User: Which surface of the target does this binder cover? The target is L-2,4-diaminobutyric acid acetyltransferase from Actinomycetes, and the binder is a 79-residue minibinder.

Target sequence: MSSALQTPLAPSTPRRTVALRQPTVDDGGELWRMATESQTLDVNTSYAYLLWCRDFGTTSLMAEIDGEPAGFVIGYVRPENPETLMIWQVAVDSSHRGQGLARTLLDGLVDRVPGVTRMETTITDDNRASIALFTSFAKRRDASIQRDDLFGDHHFPDNHDAERLYTIAPLS

Starting binder sequence: DEEAEEAADELEYEVFELASRIDLRLAQNPPPNPPALANLRSEAESLLEEVRAARDRGANSDRYAEMEAMLDRLIARLQ

Predicted complex (target, then binder):
Amino acid sequence: MSSALQTPLAPSTPRRTVALRQPTVDDGGELWRMATESQTLDVNTSYAYLLWCRDFGTTSLMAEIDGEPAGFVIGYVRPENPETLMIWQVAVDSSHRGQGLARTLLDGLVDRVPGVTRMETTITDDNRASIALFTSFAKRRDASIQRDDLFGDHHFPDNHDAERLYTIAPLS
Amino acid sequence: DEEAEEAADELEYEVFELASRIDLRLAQNPPPNPPALANLRSEAESLLEEVRAARDRGANSDRYAEMEAMLDRLIARLQ
Repeated sequence: MSSALQTPLAPSTPRRTVALRQPTVDDGGELWRMATESQTLDVNTSYAYLLWCRDFGTTSLMAEIDGEPAGFVIGYVRPENPETLMIWQVAVDSSHRGQGLARTLLDGLVDRVPGVTRMETTITDDNRASIALFTSFAKRRDASIQRDDLFGDHHFPDNHDAERLYTIAPLS
Repeated sequence: DEEAEEAADELEYEVFELASRIDLRLAQNPPPNPPALANLRSEAESLLEEVRAARDRGANSDRYAEMEAMLDRLIARLQ
């Protein structure tokens, strides 16, 4: 019996190897593509992702499955609060949903950034998925999660909902 | 037990992601196939309720694996 069947069935798919790596400038277009195809993220210009990969690669992470880009997390250490890692975006490629990649990326990034004891991110109130993701992260770290006002809708010159600050501490 | 709690958390996150994708399509002008999307949205909400009920009664990882299969079928119907 040949294993060269045209269509291997998904039910017996073994656990796929997830590789995590720091993005480089050459990855910026791929980050932009994943954000654009997610349809649930604010998409920045492709230029913004290129700059992020160049200047903030050490506080960012890509996931690959079988050598294929599968997701990313991008963030930075706040210059005025160097103990704080700010998470800007987490995205999972639409073809790789349901495999815990968002969790893997977030945990993997935090484990790779030395000296941080606090995580921050901003989330709109209707983004229940992101709230669940970061709430679950806080639970796994035995940390508190706190919601505060930060960017009200009046700060935005367009029709953008308020972005609430979520603070997770302590990170250990 | 810790494994079951993590599975429940992951399911909740994934169901919220699915709901967000459905809601974005419903917000299009015009929305594609509104009755089918509304039905799918209702099924996603029902699955969320089942995850929460399973958590409340201390369900094991096998039960969550069944709900993961239900989620996969809903995702496939969206695309």

Model: It covers the target's helical face from Arg128 to Lys139, the nearby Ala102, and loops bearing Gln39, Thr40, Arg97 and Gly98. The binder's first helix lies across this patch of small or hydrophobic residues edged with positive charge. All structures and binding outcomes here are predictions, with no experimental measurements behind them.

User: The first trial is E5R, in helix 1, where binder Glu5 grazes target Lys139. Where does it stand against the starting design in predicted binding?

Model: Behind it, and no reliable pose emerges. Reversing the charge near a lysine may turn attraction into repulsion. The starting sequence remains the working design.

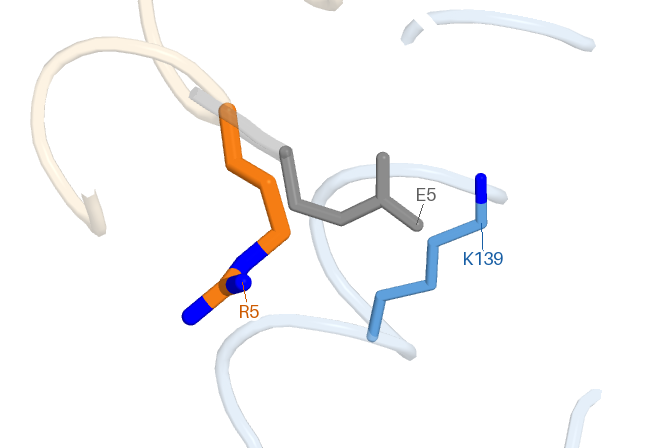
E5R beside target Lys139, with the old side chain in gray, the new one in orange and the target in blue. The close-ups each come from a single predicted structure, whose polar contacts are dashed; the text counts only contacts that most of the models share.

User: Binder Met67, in helix 3, has no stable contact with the target. Would M67L be predicted to bind less well than the working design?

Model: No, better, so M67L is carried forward. Leu67 makes no stable contact either, suggesting an indirect effect, perhaps through helix packing. Binder Arg41 and Arg55 no longer sit near target Arg128 and Lys139, although binder Arg63 now approaches Lys139 and binder Leu24 leaves target Gln39.

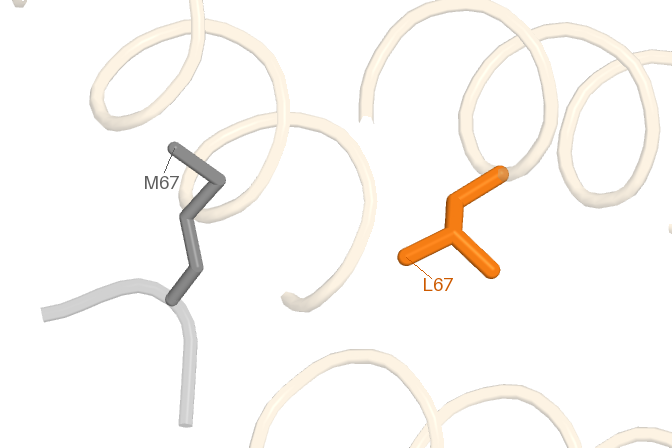
M67L with the old binder laid onto the new pose and no target residue close enough to draw.

User: In helix 1, Glu10 rests on target Gly100 and hydrogen-bonds to its backbone, while Arg21 lies against target Thr40 and the like-charged Arg97. Would you expect E10Q+R21Q to help engagement?

Model: No, it is predicted to hinder it, so the pair is dropped. Gln21 hydrogen-bonds to target Arg97, but Gln10 only brushes Gly100 and Arg103. Losing the acid or the arginine's packing could outweigh the new bond, and this trial cannot separate them.

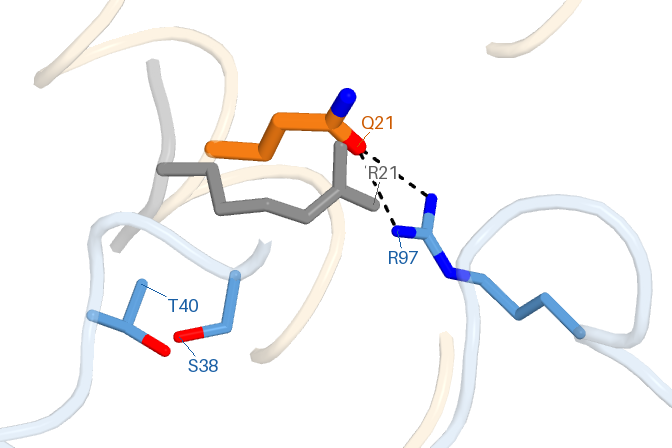
R21Q with target Ser38, Thr40 and Arg97.

User: Binder Glu6 leans on target Arg140, and binder Glu14 hydrogen-bonds to the backbone of target Gly98. Is it true that E6W+E14Y would leave predicted binding unaffected?

Model: No, it drops sharply, and the binder has no dependable pose. Two acids become bulky aromatics beside a positively charged surface, which may spoil both fit and attraction. Neither mutation can be blamed individually.

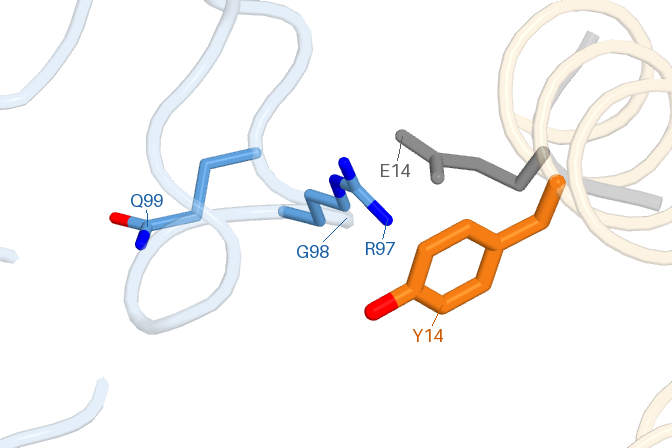
E14Y with target Arg97, Gly98 and Gln99.

User: Midway along helix 1, Glu12 skims target Ala132, and Tyr13 nestles against target Ala102, Ala129 and Leu133. How does E12R+Y13F compare with the working design in predicted affinity?

Model: It falls far short. Both new side chains keep the old contacts, so these do not explain the loss. The added positive charge or the missing tyrosine hydroxyl could be responsible.

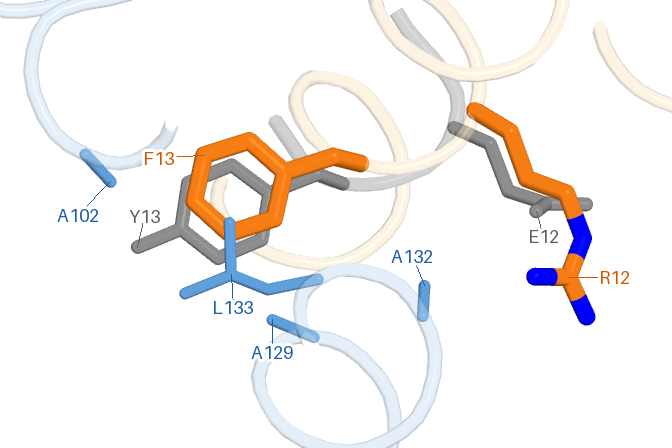
E12R+Y13F with target Ala102, Ala129, Ala132 and Leu133.

User: Binder Arg21 sits against target Thr40 and Arg97. Describe the change in predicted affinity from R21G alone.

Model: Predicted affinity falls. Gly21 loses target Thr40 and hardly reaches Arg97. The arginine's packing may be worth more than its charge repulsion costs, and glycine can also loosen a helix.

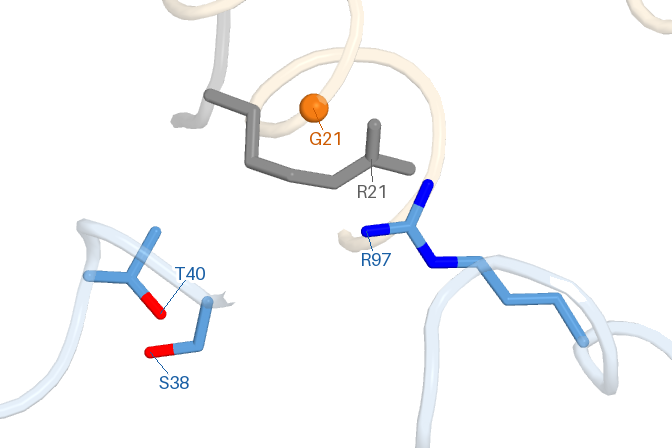
R21G with target Ser38, Thr40 and Arg97.

User: Asp9, in helix 1, touches and hydrogen-bonds to target Ser136 and forms a salt bridge with target Lys139. Where does D9W stand in predicted binding?

Model: Behind the working design. Trp9 spreads over target Ala132, Thr135 and Ser136 but makes neither polar bond. Binder Phe16 loses target Ala132, and binder Glu10 trades its Gly100 hydrogen bond for a salt bridge with target Arg140. The added bulk apparently cannot replace the aspartate's bonds.

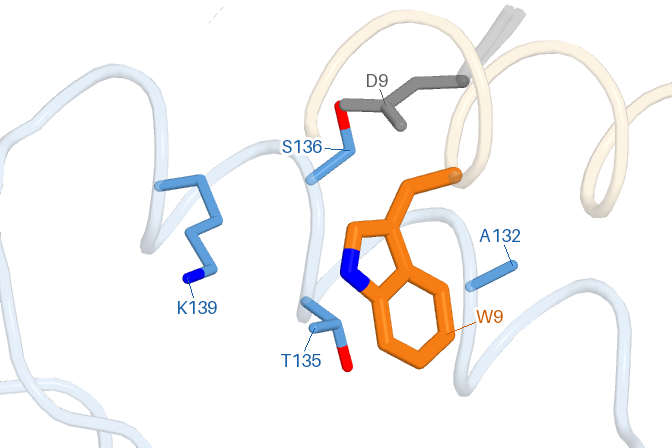
D9W with target Ala132, Thr135, Ser136 and Lys139.

User: Binder Tyr13 covers target Ala102, Ala129 and Leu133, while Glu43, in helix 2, just reaches target Arg97. Would Y13P+E43D be expected to bind less well?

Model: Yes, much less well. Pro13 touches only target Ala132 and Leu133, and Asp43 has no lasting contact. Binder Asp9 and Glu10 lose their hydrogen bonds, though Glu10 gains a salt bridge to target Arg103. Proline probably distorts the helix as well as removing the ring, but its effect is not isolated.

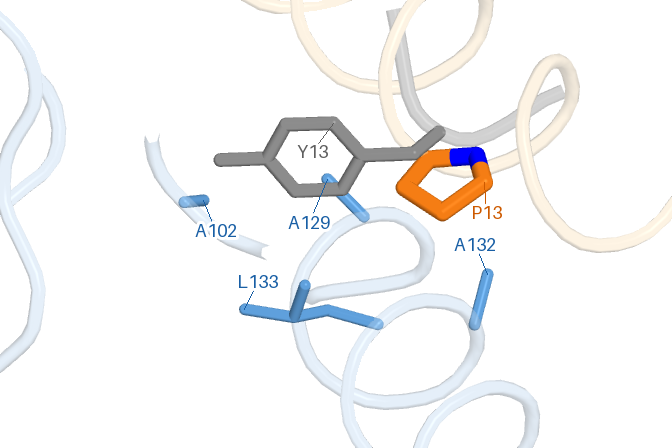
Y13P with target Ala102, Ala129, Ala132 and Leu133.

User: Binder Asp9 bonds with target Ser136 and Lys139, and binder Glu10 with the target's Gly100 backbone. Would you expect D9S+E10L to help engagement?

Model: No, the prediction is weaker engagement. Ser9 only grazes target Ser136, and Leu10 only grazes Gly100 and Arg103. Both hydrogen bonds and the salt bridge disappear, a likely cost of removing the two acids together.

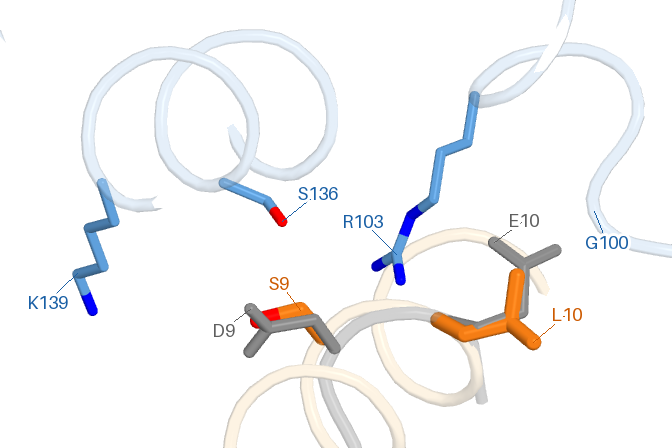
D9S+E10L with target Gly100, Arg103, Ser136 and Lys139.

User: Is it true that E10S by itself, replacing the glutamate bonded to target Gly100, would leave predicted binding unaffected?

Model: No, it drops. Ser10 holds no consistent contact, although binder Glu17 now presses against target Arg97. Serine seems to lack the reach or the charge this position needs.

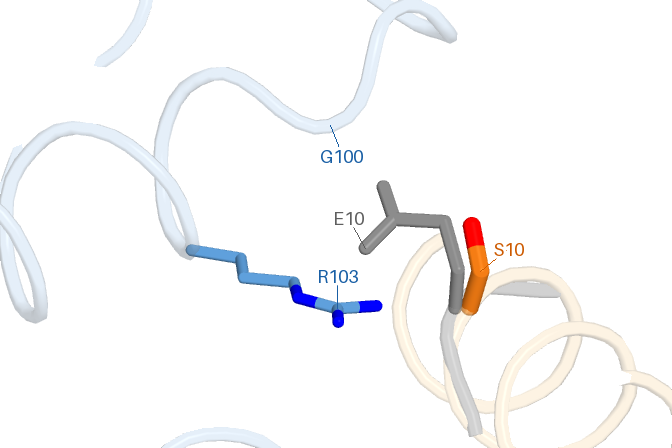
E10S with target Gly100 and Arg103.

User: Glu17, in helix 1, forms a salt bridge with target Arg97 and touches target Ala129. How does E17V compare in predicted affinity?

Model: It matches the working design closely and is not kept. Val17 rests against target Arg97, while binder Glu10 swaps its Gly100 hydrogen bond for a salt bridge with target Arg103. The bridge at position 17 may be dispensable, or these new contacts may compensate.

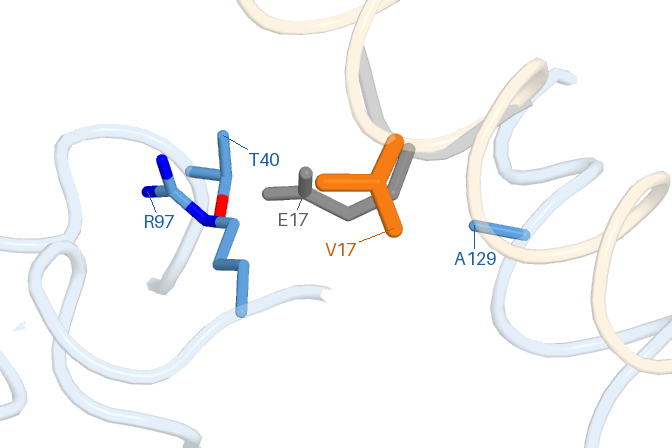
E17V with target Thr40, Arg97 and Ala129.

User: Phe16, also in helix 1, lies on target Arg128, Ala129 and Ala132. Describe the change in predicted affinity from F16A.

Model: Predicted affinity falls steeply, and no trustworthy pose remains. The target's small alanines leave room for a broad ring that a methyl group cannot replace, so Phe16 is probably an anchor.

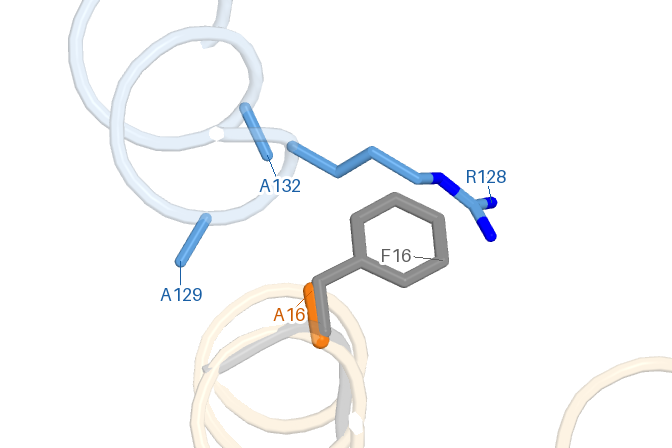
F16A with target Arg128, Ala129 and Ala132.

User: E10D shortens the binder side chain that touches and hydrogen-bonds to target Gly100. Where does it stand in predicted binding?

Model: Ahead, so it joins M67L in the working design. Asp10 gives up the hydrogen bond but still touches target Gly100, and it lies against Arg103 in a salt bridge. Binder Glu6 also settles onto that arginine. The shorter acid may hold its charge in a better position, whereas every variant with a neutral residue here ranks lower.

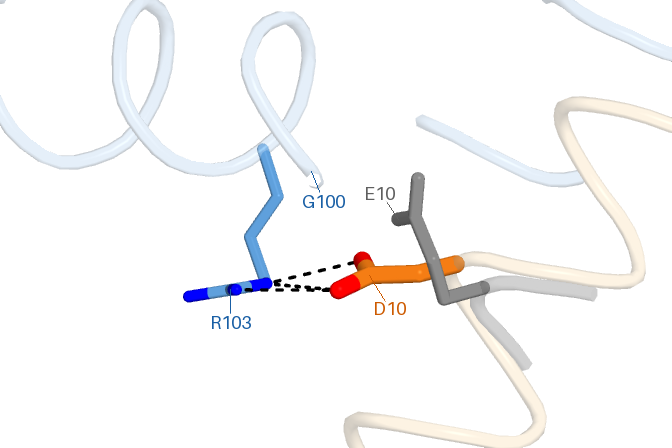
E10D with target Gly100 and Arg103.

User: Glu50, in helix 2, makes only glancing contact with target Gly98. Would E50D be expected to bind less well?

Model: No, about as well, and it is not adopted. Asp50 has no stable contact, and binder Asp10 slips off target Gly100. Neither contact seems to contribute much.

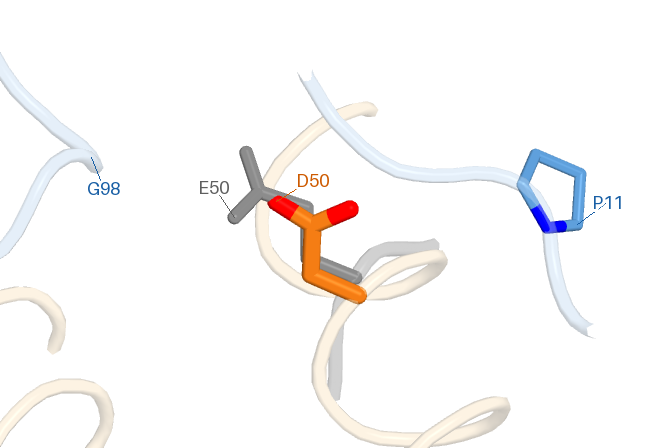
E50D with target Pro11 and Gly98.

User: Asp56, also in helix 2, has no regular contact with the target. Would you expect D56M to help engagement?

Model: No, predicted engagement seems unaffected, so Asp56 stays. Met56 finds no steady partner either, probably because it lies outside the interface. Binder Asp10 again leaves target Gly100 at no apparent cost.

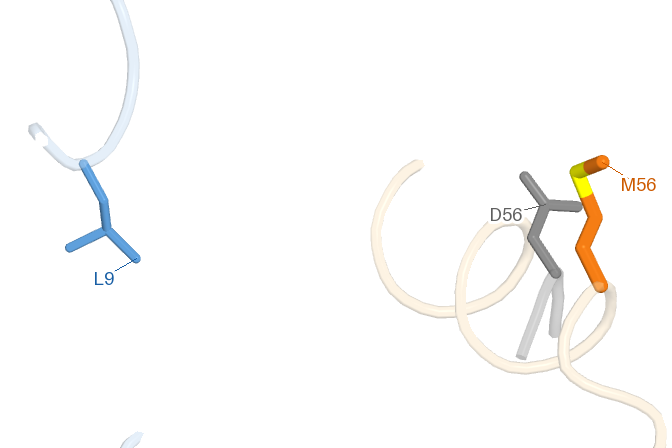
D56M with target Leu9.

User: Near the start of helix 1, Glu2 has no lasting contact, while Glu6 now lies against target Arg103 in a salt bridge. Is it true that E2Q+E6D would leave predicted binding unaffected?

Model: No, it rises, and both mutations are kept. Gln2 brushes target Arg140, and Asp6 preserves the packing and salt bridge with Arg103. A shorter acid may again suit that arginine, but the contacts change too little to explain the gain or credit either mutation.

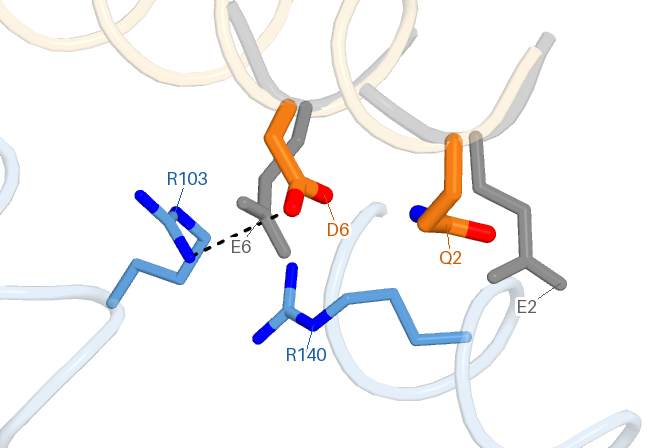
E2Q+E6D with target Arg103 and Arg140.

User: Which design is best overall?

Model: The one carrying E2Q+E6D+E10D+M67L. It is predicted to bind far better than the starting design, and its interface is modelled with confidence.

Final binder sequence: DQEAEDAADDLEYEVFELASRIDLRLAQNPPPNPPALANLRSEAESLLEEVRAARDRGANSDRYAELEAMLDRLIARLQ

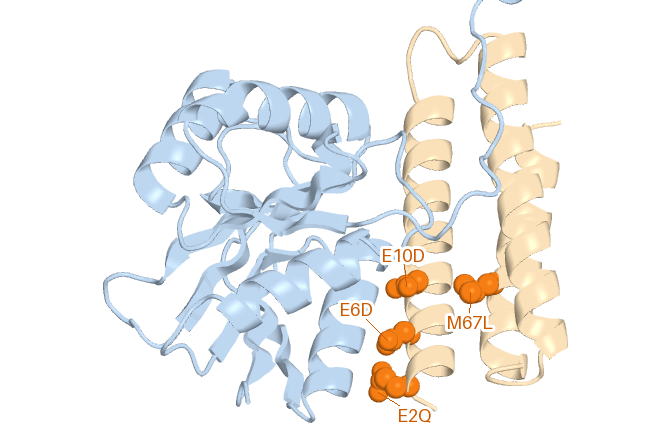
The whole final complex, with the target in pale blue, the binder in pale orange and side chains that differ from the start as orange spheres.

User: What does this target want from a binder?

Model: The predictions favor an intact helix with aromatic side chains at its center and acids alongside. Binder Phe16 covers target Arg128, Ala129 and Ala132, while binder Tyr13 covers target Ala102, Ala129 and Leu133. The case for Phe16 is firmer, since Tyr13 changes only in double mutations.

Among the binder's acids, the best design has aspartates at 6 and 10 pairing with target Arg103, Asp9 hydrogen-bonding to target Ser136, and Glu14 bonding to the target's Gly98 backbone. Binder Glu17 and Glu43 pair with target Arg97, though position 17 tolerates valine. Binder Arg21 is preferred to glycine despite its charge, and Leu67 appears to help from outside the interface, while the substitutions at 50 and 56 make little difference.

The predictions argue against shrinking Phe16, neutralizing position 10, putting tryptophan at 9 or reversing the charge at 5. With less certainty, because the mutations come in pairs, they also discourage arginine at 12, phenylalanine or proline at 13, and bulky aromatics at 6 and 14.